# Supplementary Note: Single and Paired Mutations in a Minibinder Against Aspartate Transaminase

## Starting design and binding site

The target is aspartate transaminase from Hyphomicrobiales, an enzyme that moves amino groups between amino acids and keto acids; the sequence used may be one domain of it. The binder is a 71-residue minibinder.

Target sequence: MTEGAKTFARRSELMARGLAKIPELQFTPPDGAFYAFIGVGNLIGRKTPDGTVLADDTAIAAYLLNEFGLSSVPGAAFGSPSFIRLSIAASDAELESACERLAKLVASLSK

Starting design: GGIEYNFTDEQVEIIRKRFRLVIEYYEKRGLEFSPEQEKFVRAFRKSPAAFREVLRKHFDEIQALFFTPLP

The predicted pose of the binder on its target:
Amino acid sequence: MTEGAKTFARRSELMARGLAKIPELQFTPPDGAFYAFIGVGNLIGRKTPDGTVLADDTAIAAYLLNEFGLSSVPGAAFGSPSFIRLSIAASDAELESACERLAKLVASLSK
Amino acid sequence: GGIEYNFTDEQVEIIRKRFRLVIEYYEKRGLEFSPEQEKFVRAFRKSPAAFREVLRKHFDEIQALFFTPLP
Repeated sequence: MTEGAKTFARRSELMARGLAKIPELQFTPPDGAFYAFIGVGNLIGRKTPDGTVLADDTAIAAYLLNEFGLSSVPGAAFGSPSFIRLSIAASDAELESACERLAKLVASLSK
Repeated sequence: GGIEYNFTDEQVEIIRKRFRLVIEYYEKRGLEFSPEQEKFVRAFRKSPAAFREVLRKHFDEIQALFFTPLP
């Protein structure tokens, strides 16, 4: 296994552990690419504190950026609605921060 | 460096809109872009064609710099 493959396996495991604490989200392990897809389908239709309904992955990605500072690409850009895409080329600290911001996103939403 | 991407017009538009939101995030908060970010911000501001070219050649780097936890 190359050094790059070892690094990505470790970062994928780090994200998997962090996302395991957030059962509303689904983590799709990368298949050798430098990115992860995170399933946000369970959040579609939930409401922000001001009552705004998050109707799709684009709305969820925008809310995540504006309120929690986590920039992501909506899966719709890649034909994968109900997902958001994040780089795993980031440092361990950045990946941990991403998981923390995702936890805050989920905790902020109501049905 | 990295893999070159042949995004469709629709995909470029989605990514361009998200990139603009990141720029606005930085501007609203008085944040400065790093030197590594600045070359891509300049391409975005120069023209749609310049931005499409950096997306094609450098999307993996752009994703790591702009589609990540922000300050």

Every structure here, and every effect on binding, is computed by a structure prediction model; nothing was measured.

The site on the target combines helix surfaces (A61, L65, A77, F78), a strand carrying R85 and S87, and the loop from G69 to P74. The binder meets it with three elements. Helix 1 places Q11, I14, R18 and Y25 along the target's helices and loop. Helix 3 contributes F59 and Q63, the latter beside R85. The C-terminal tail, F67 to L70, runs along the target loop, held partly by backbone hydrogen bonds.

Each mutation is made on the incumbent, the best design so far, and replaces it only if predicted to bind better.

## I14T

In the I14T variant, the binder's predicted hold on the target is about the same, so the starting design remains the incumbent. I14 sits on helix 1 and packs against the target's A77. T14 packs against P74 instead. One small contact replaces another, which may be why the smaller, more polar side chain costs little.

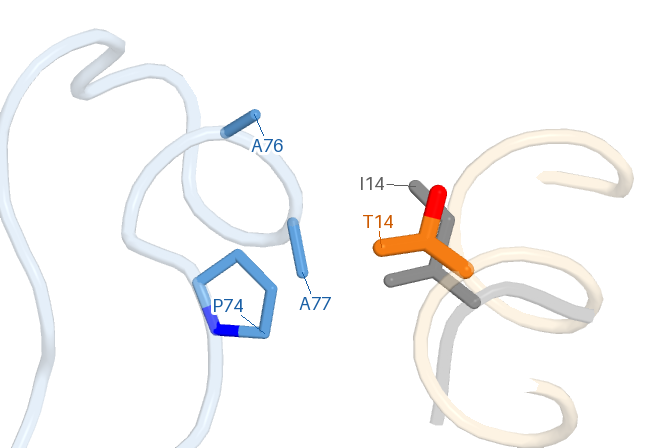
Close-up of I14T, with the old side chain in gray, the new one in orange and target residues P74, A76 and A77 in blue. The close-ups each come from a single predicted structure, whose polar contacts are dashed; the text counts only contacts that most of the models share.

## L21F

What L21F does, basically, is leave predicted binding about as it was, and the incumbent stays. On helix 1, L21 makes only marginal contact with the target's L65, and F21 does no better. The added aromatic bulk apparently finds little surface to cover. Elsewhere, the binder's Y5 gains a hydrogen bond to R85 and its L70 packs on L65, without a clear predicted benefit.

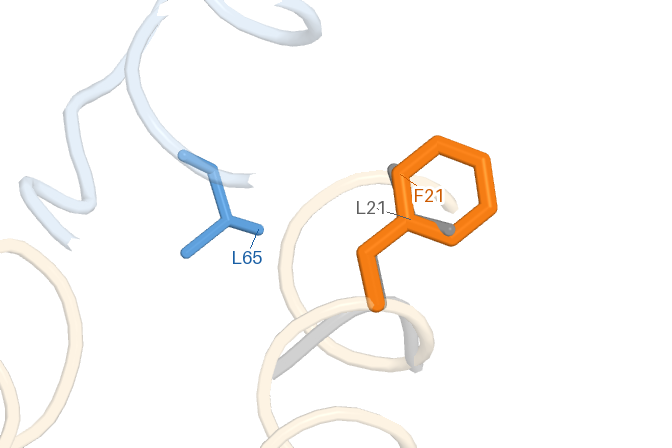
Close-up of L21F beside target residue L65.

## Y25L

The predicted outcome of Y25L for engagement of the target is a loss, and the incumbent is kept. Y25, on helix 1, packs against the target's L65 and G69. L25 still packs on L65 but no longer on G69, plausibly because it is smaller and lacks the aromatic ring. New contacts to R85 from the binder's Y5, F59 and Q63 do not make up the difference.

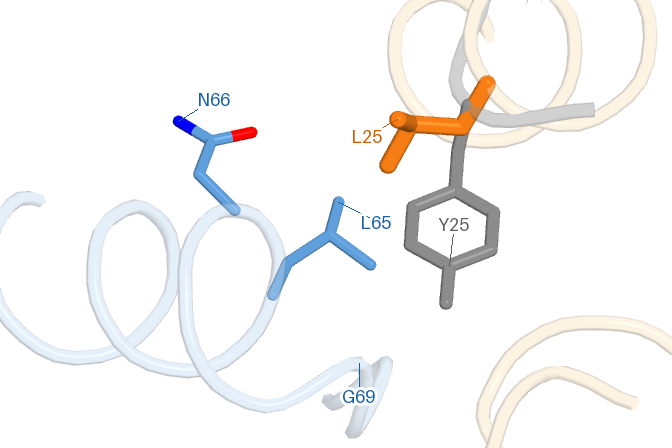
Close-up of Y25L with target residues L65, N66 and G69.

## L70Y

Relative to the incumbent, L70Y makes the binder a far poorer predicted binder of the target, and it is set aside. L70 lies in the C-terminal tail, where its side chain packs on the target's S71 and its backbone hydrogen-bonds with G69 and R101. Y70 cannot be placed with confidence, so its contacts cannot be compared. The larger, more polar side chain may simply fit poorly here.

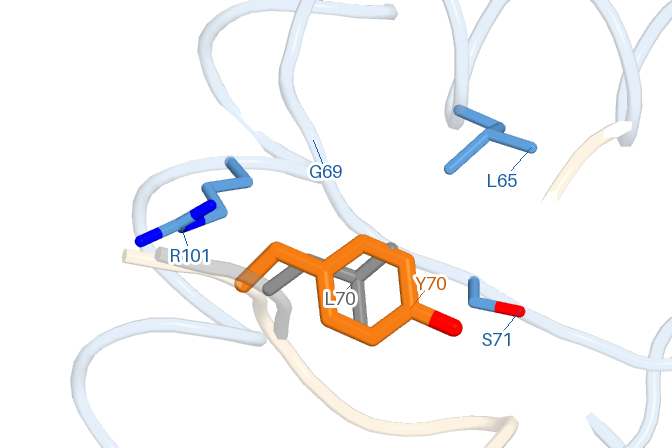
Close-up of L70Y with target residues L65, G69, S71 and R101.

## Q63E

Entry — Q63E, binder against the target: a predicted improvement on the incumbent, which it replaces. Q63, on helix 3, hydrogen-bonds to the target's R85 and packs on R85 and S87. E63 keeps the packing and forms a salt bridge with R85. The likely reason is charge: an acid pairs with arginine more fully than a neutral amide does.

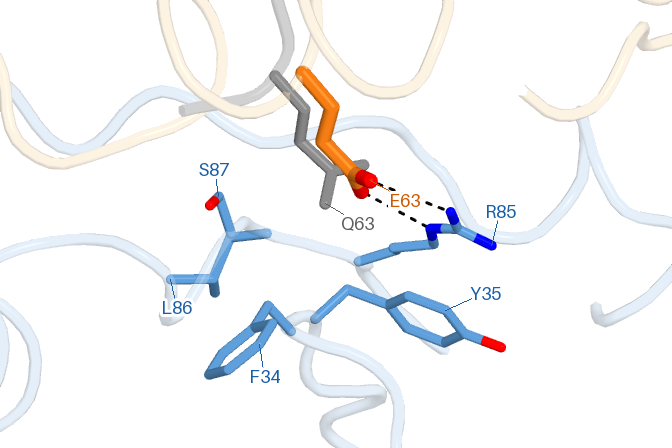
Close-up of Q63E with target residues F34, Y35, R85, L86 and S87.

## Y25L, on the E63 background

With Y25L applied to the new incumbent, binding to the target is presumably much reduced, and E63 alone carries forward. As before, L25 keeps the packing on the target's L65 and loses that on G69. The binder's V22 and L70 now also pack on L65, yet these extra aliphatic contacts do not appear to replace what the tyrosine ring provides.

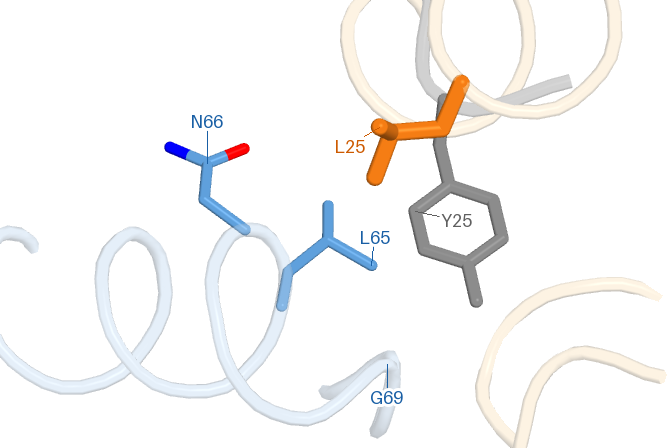
Close-up of Y25L, made alongside E63, with target residues L65, N66 and G69.

## I14L and T68K

In the I14L and T68K variant, the binder's predicted hold on the target is stronger, and the pair becomes the incumbent. On helix 1, L14 packs on the target's A76, where I14 also reached P74 and A77. In the tail, K68 keeps the backbone pairing with S71 that T68 had. The binder's R18 gains hydrogen bonds to S72, and L21 packs on A62. The mutations came together, so neither can be credited alone, and the direct contacts do not explain the gain.

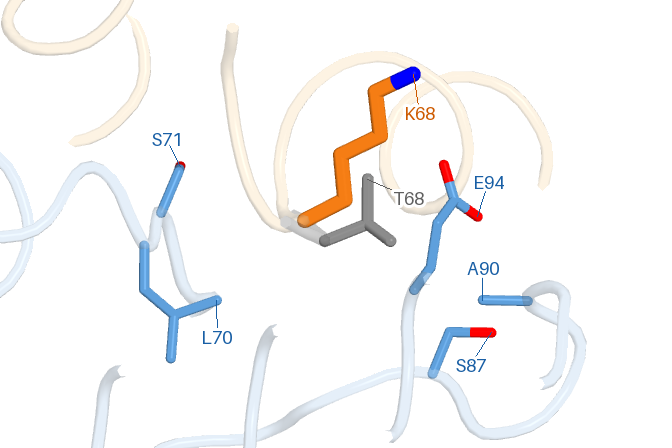
Close-up of T68K with target residues L70, S71, S87, A90 and E94.

## Q11T

What Q11T does, basically, is reduce predicted binding, so the incumbent stands. Q11, on helix 1, packs on the target's A77 and its side chain hydrogen-bonds to that residue's backbone. T11 retains both contacts, so the local picture does not explain the loss. Further along the helix, the binder's R18 gives up its hydrogen bonds to S72 and makes one to the backbone of T58.

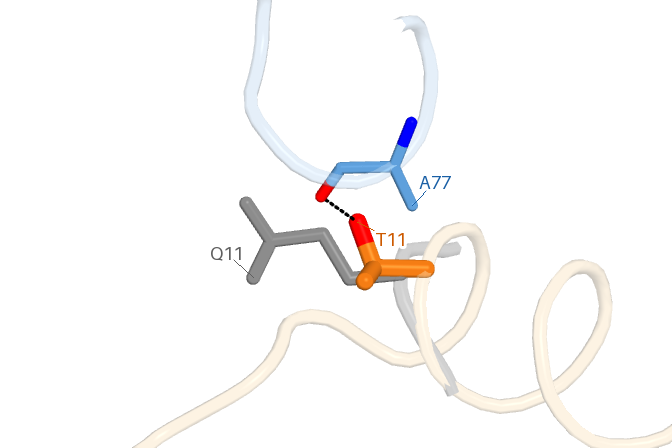
Close-up of Q11T with target residue A77.

## Y25H

The predicted outcome of Y25H for engagement of the target is a loss, and Y25 is retained. The tyrosine's packing on the target's L65 and G69 disappears, and H25 makes no steady contact of its own. Histidine is aromatic but smaller and more polar, which probably suits this largely apolar patch less well.

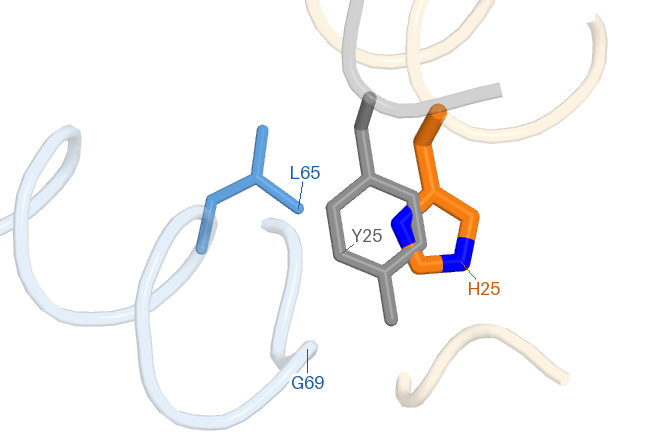
Close-up of Y25H with target residues L65 and G69.

## I15L

Relative to the incumbent, I15L makes the binder a poorer predicted binder of the target, and it is not adopted. I15, on helix 1, packs on the target's A77, and so does L15. The two side chains are equally greasy and differ only in branching. The binder's R18 again exchanges its S72 hydrogen bonds, this time for the backbone of A61, but the contacts do not settle why the design fares worse.

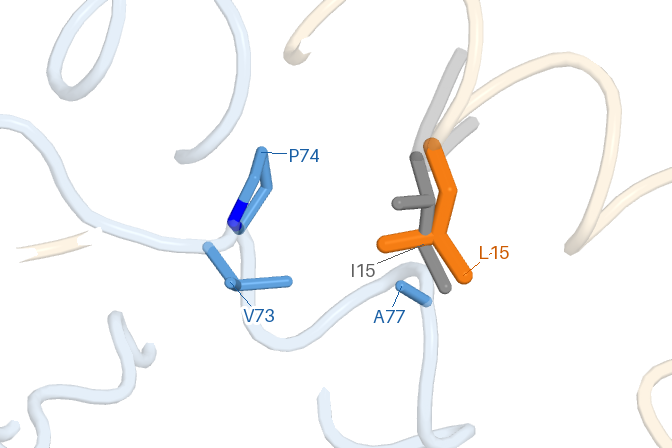
Close-up of I15L with target residues V73, P74 and A77.

## F67G

Entry — F67G, binder against the target: a large predicted regression from the incumbent, which is unchanged. F67, in the tail, packs across the target's S71, S72 and V73. G67 has no side chain and leaves only marginal contact with S71, L86 and S87. Loss of that apolar bulk is the likely cause.

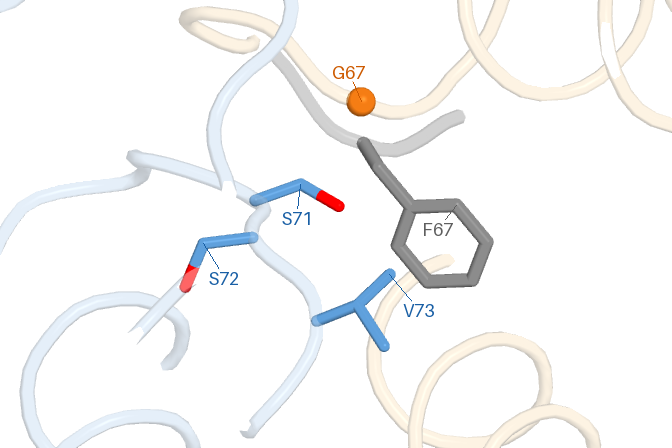
Close-up of F67G with target residues S71, S72 and V73.

## F67H

With F67H applied, binding to the target is presumably reduced, and F67 stays. H67 still packs on the target's S72 and V73, hydrogen-bonds to S71 and pairs through its backbone with S87. Even so, the added polar contacts do not seem to compensate for a smaller, less greasy ring.

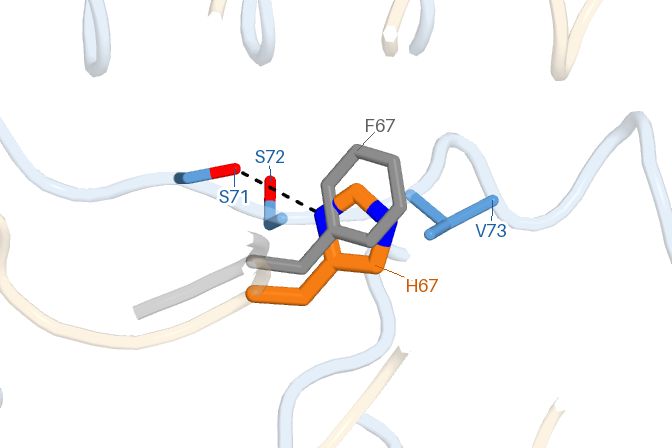
Close-up of F67H with target residues S71, S72 and V73.

## K68F

In the K68F variant, the binder's predicted hold on the target is much weaker, and the incumbent keeps K68. The backbone pairing with the target's S71 survives the change, but F68 also packs on E94. An apolar ring against an acidic residue is a plausible mismatch.

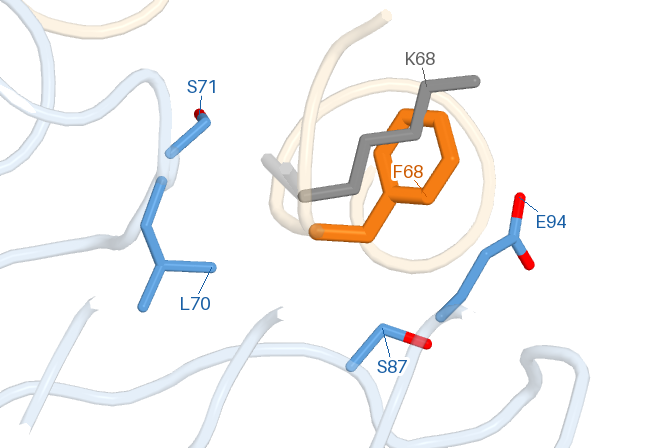
Close-up of K68F with target residues L70, S71, S87 and E94.

## R18Q

What R18Q does, basically, is boost predicted binding, and it becomes the incumbent. R18, on helix 1, packs on the target's A61 and P74 and hydrogen-bonds to S72. Q18 keeps the packing, and its side chain hydrogen-bonds to the backbones of A61 and S72. Since R18 shows no salt bridge to the target, its charge may be dispensable here, while the amide still serves the backbone.

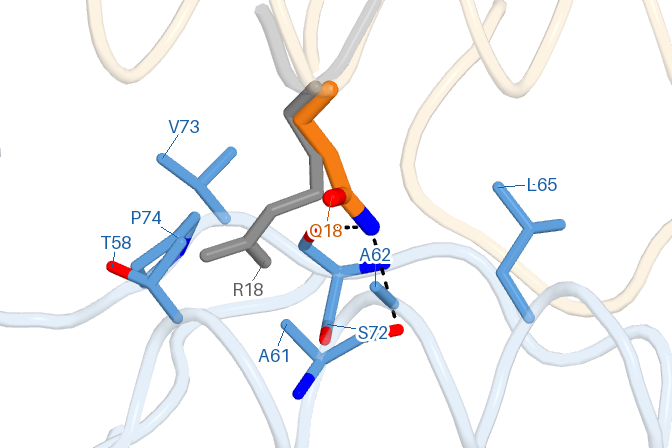
Close-up of R18Q with target residues T58, A61, A62, L65, S72, V73 and P74.

## F66Q and K68I

The predicted outcome of F66Q and K68I for engagement of the target is a loss, and neither is carried forward. F66, at the end of helix 3, and K68, in the tail, both bond to the target's S71 through their backbones, and Q66 and I68 do the same. The contacts therefore do not explain the result, nor show which mutation is responsible.

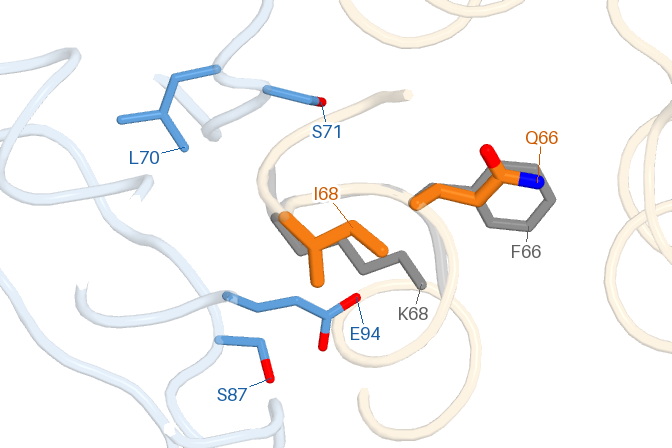
Close-up of F66Q and K68I with target residues L70, S71, S87 and E94.

## F66L and F67I

Relative to the incumbent, F66L and F67I make the binder a roughly equivalent predicted binder of the target, so the incumbent stays. L66 keeps the backbone hydrogen bond to the target's S71. I67 packs on S72, V73 and L86, giving up S71, and keeps the backbone pairing with S87. A bulky aliphatic side chain apparently covers much of the same surface as the phenylalanine.

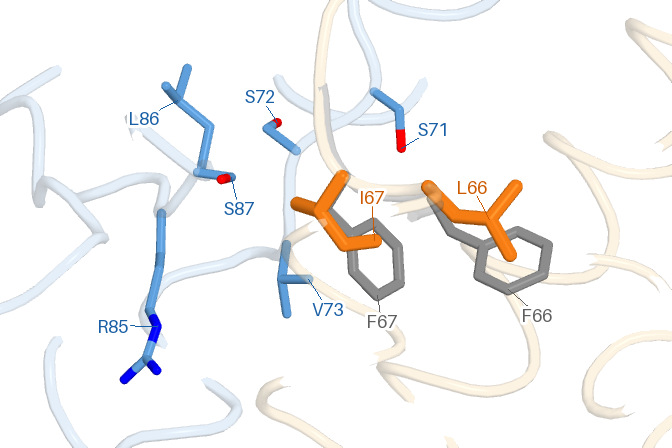
Close-up of F66L and F67I with target residues S71, S72, V73, R85, L86 and S87.

## Final design

The overall best is the R18Q design, which carries I14L, R18Q, Q63E and T68K. It is predicted to bind far better than the starting design.

Final design: GGIEYNFTDEQVELIRKQFRLVIEYYEKRGLEFSPEQEKFVRAFRKSPAAFREVLRKHFDEIEALFFKPLP

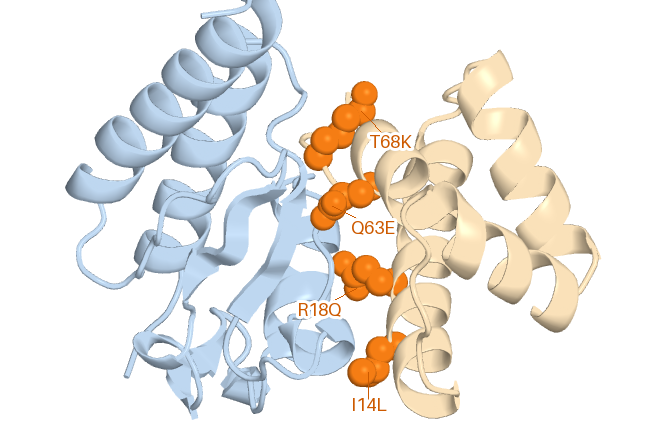
The whole final complex, with the target in pale blue, the binder in pale orange and the side chains that differ from the start as orange spheres.

## What this target wants from a binder

The predictions favor an acid at position 63, facing the target's R85. At position 25 they favor tyrosine over L65 and G69; leucine and histidine both fare worse. Position 67 needs apolar bulk over S71 to V73: glycine is heavily penalized and histidine does worse, while isoleucine is tolerated alongside F66L.

On helix 1, a neutral, hydrogen-bonding glutamine is preferred to arginine at position 18, glutamine to threonine at 11, and isoleucine to leucine at 15, the last two for reasons the contacts leave open. Position 14 seems more permissive, since threonine changes little and leucine was tried only with T68K.

In the tail, the predictions favor leucine at 70 and speak against tyrosine there. Lysine at 68 belongs to a favorable pair, while phenylalanine, near E94, is strongly disfavored; isoleucine appears only in a losing pair, so its own effect is unknown. F7, F59 and P69 also touch the target but were never varied, so what they need remains untested.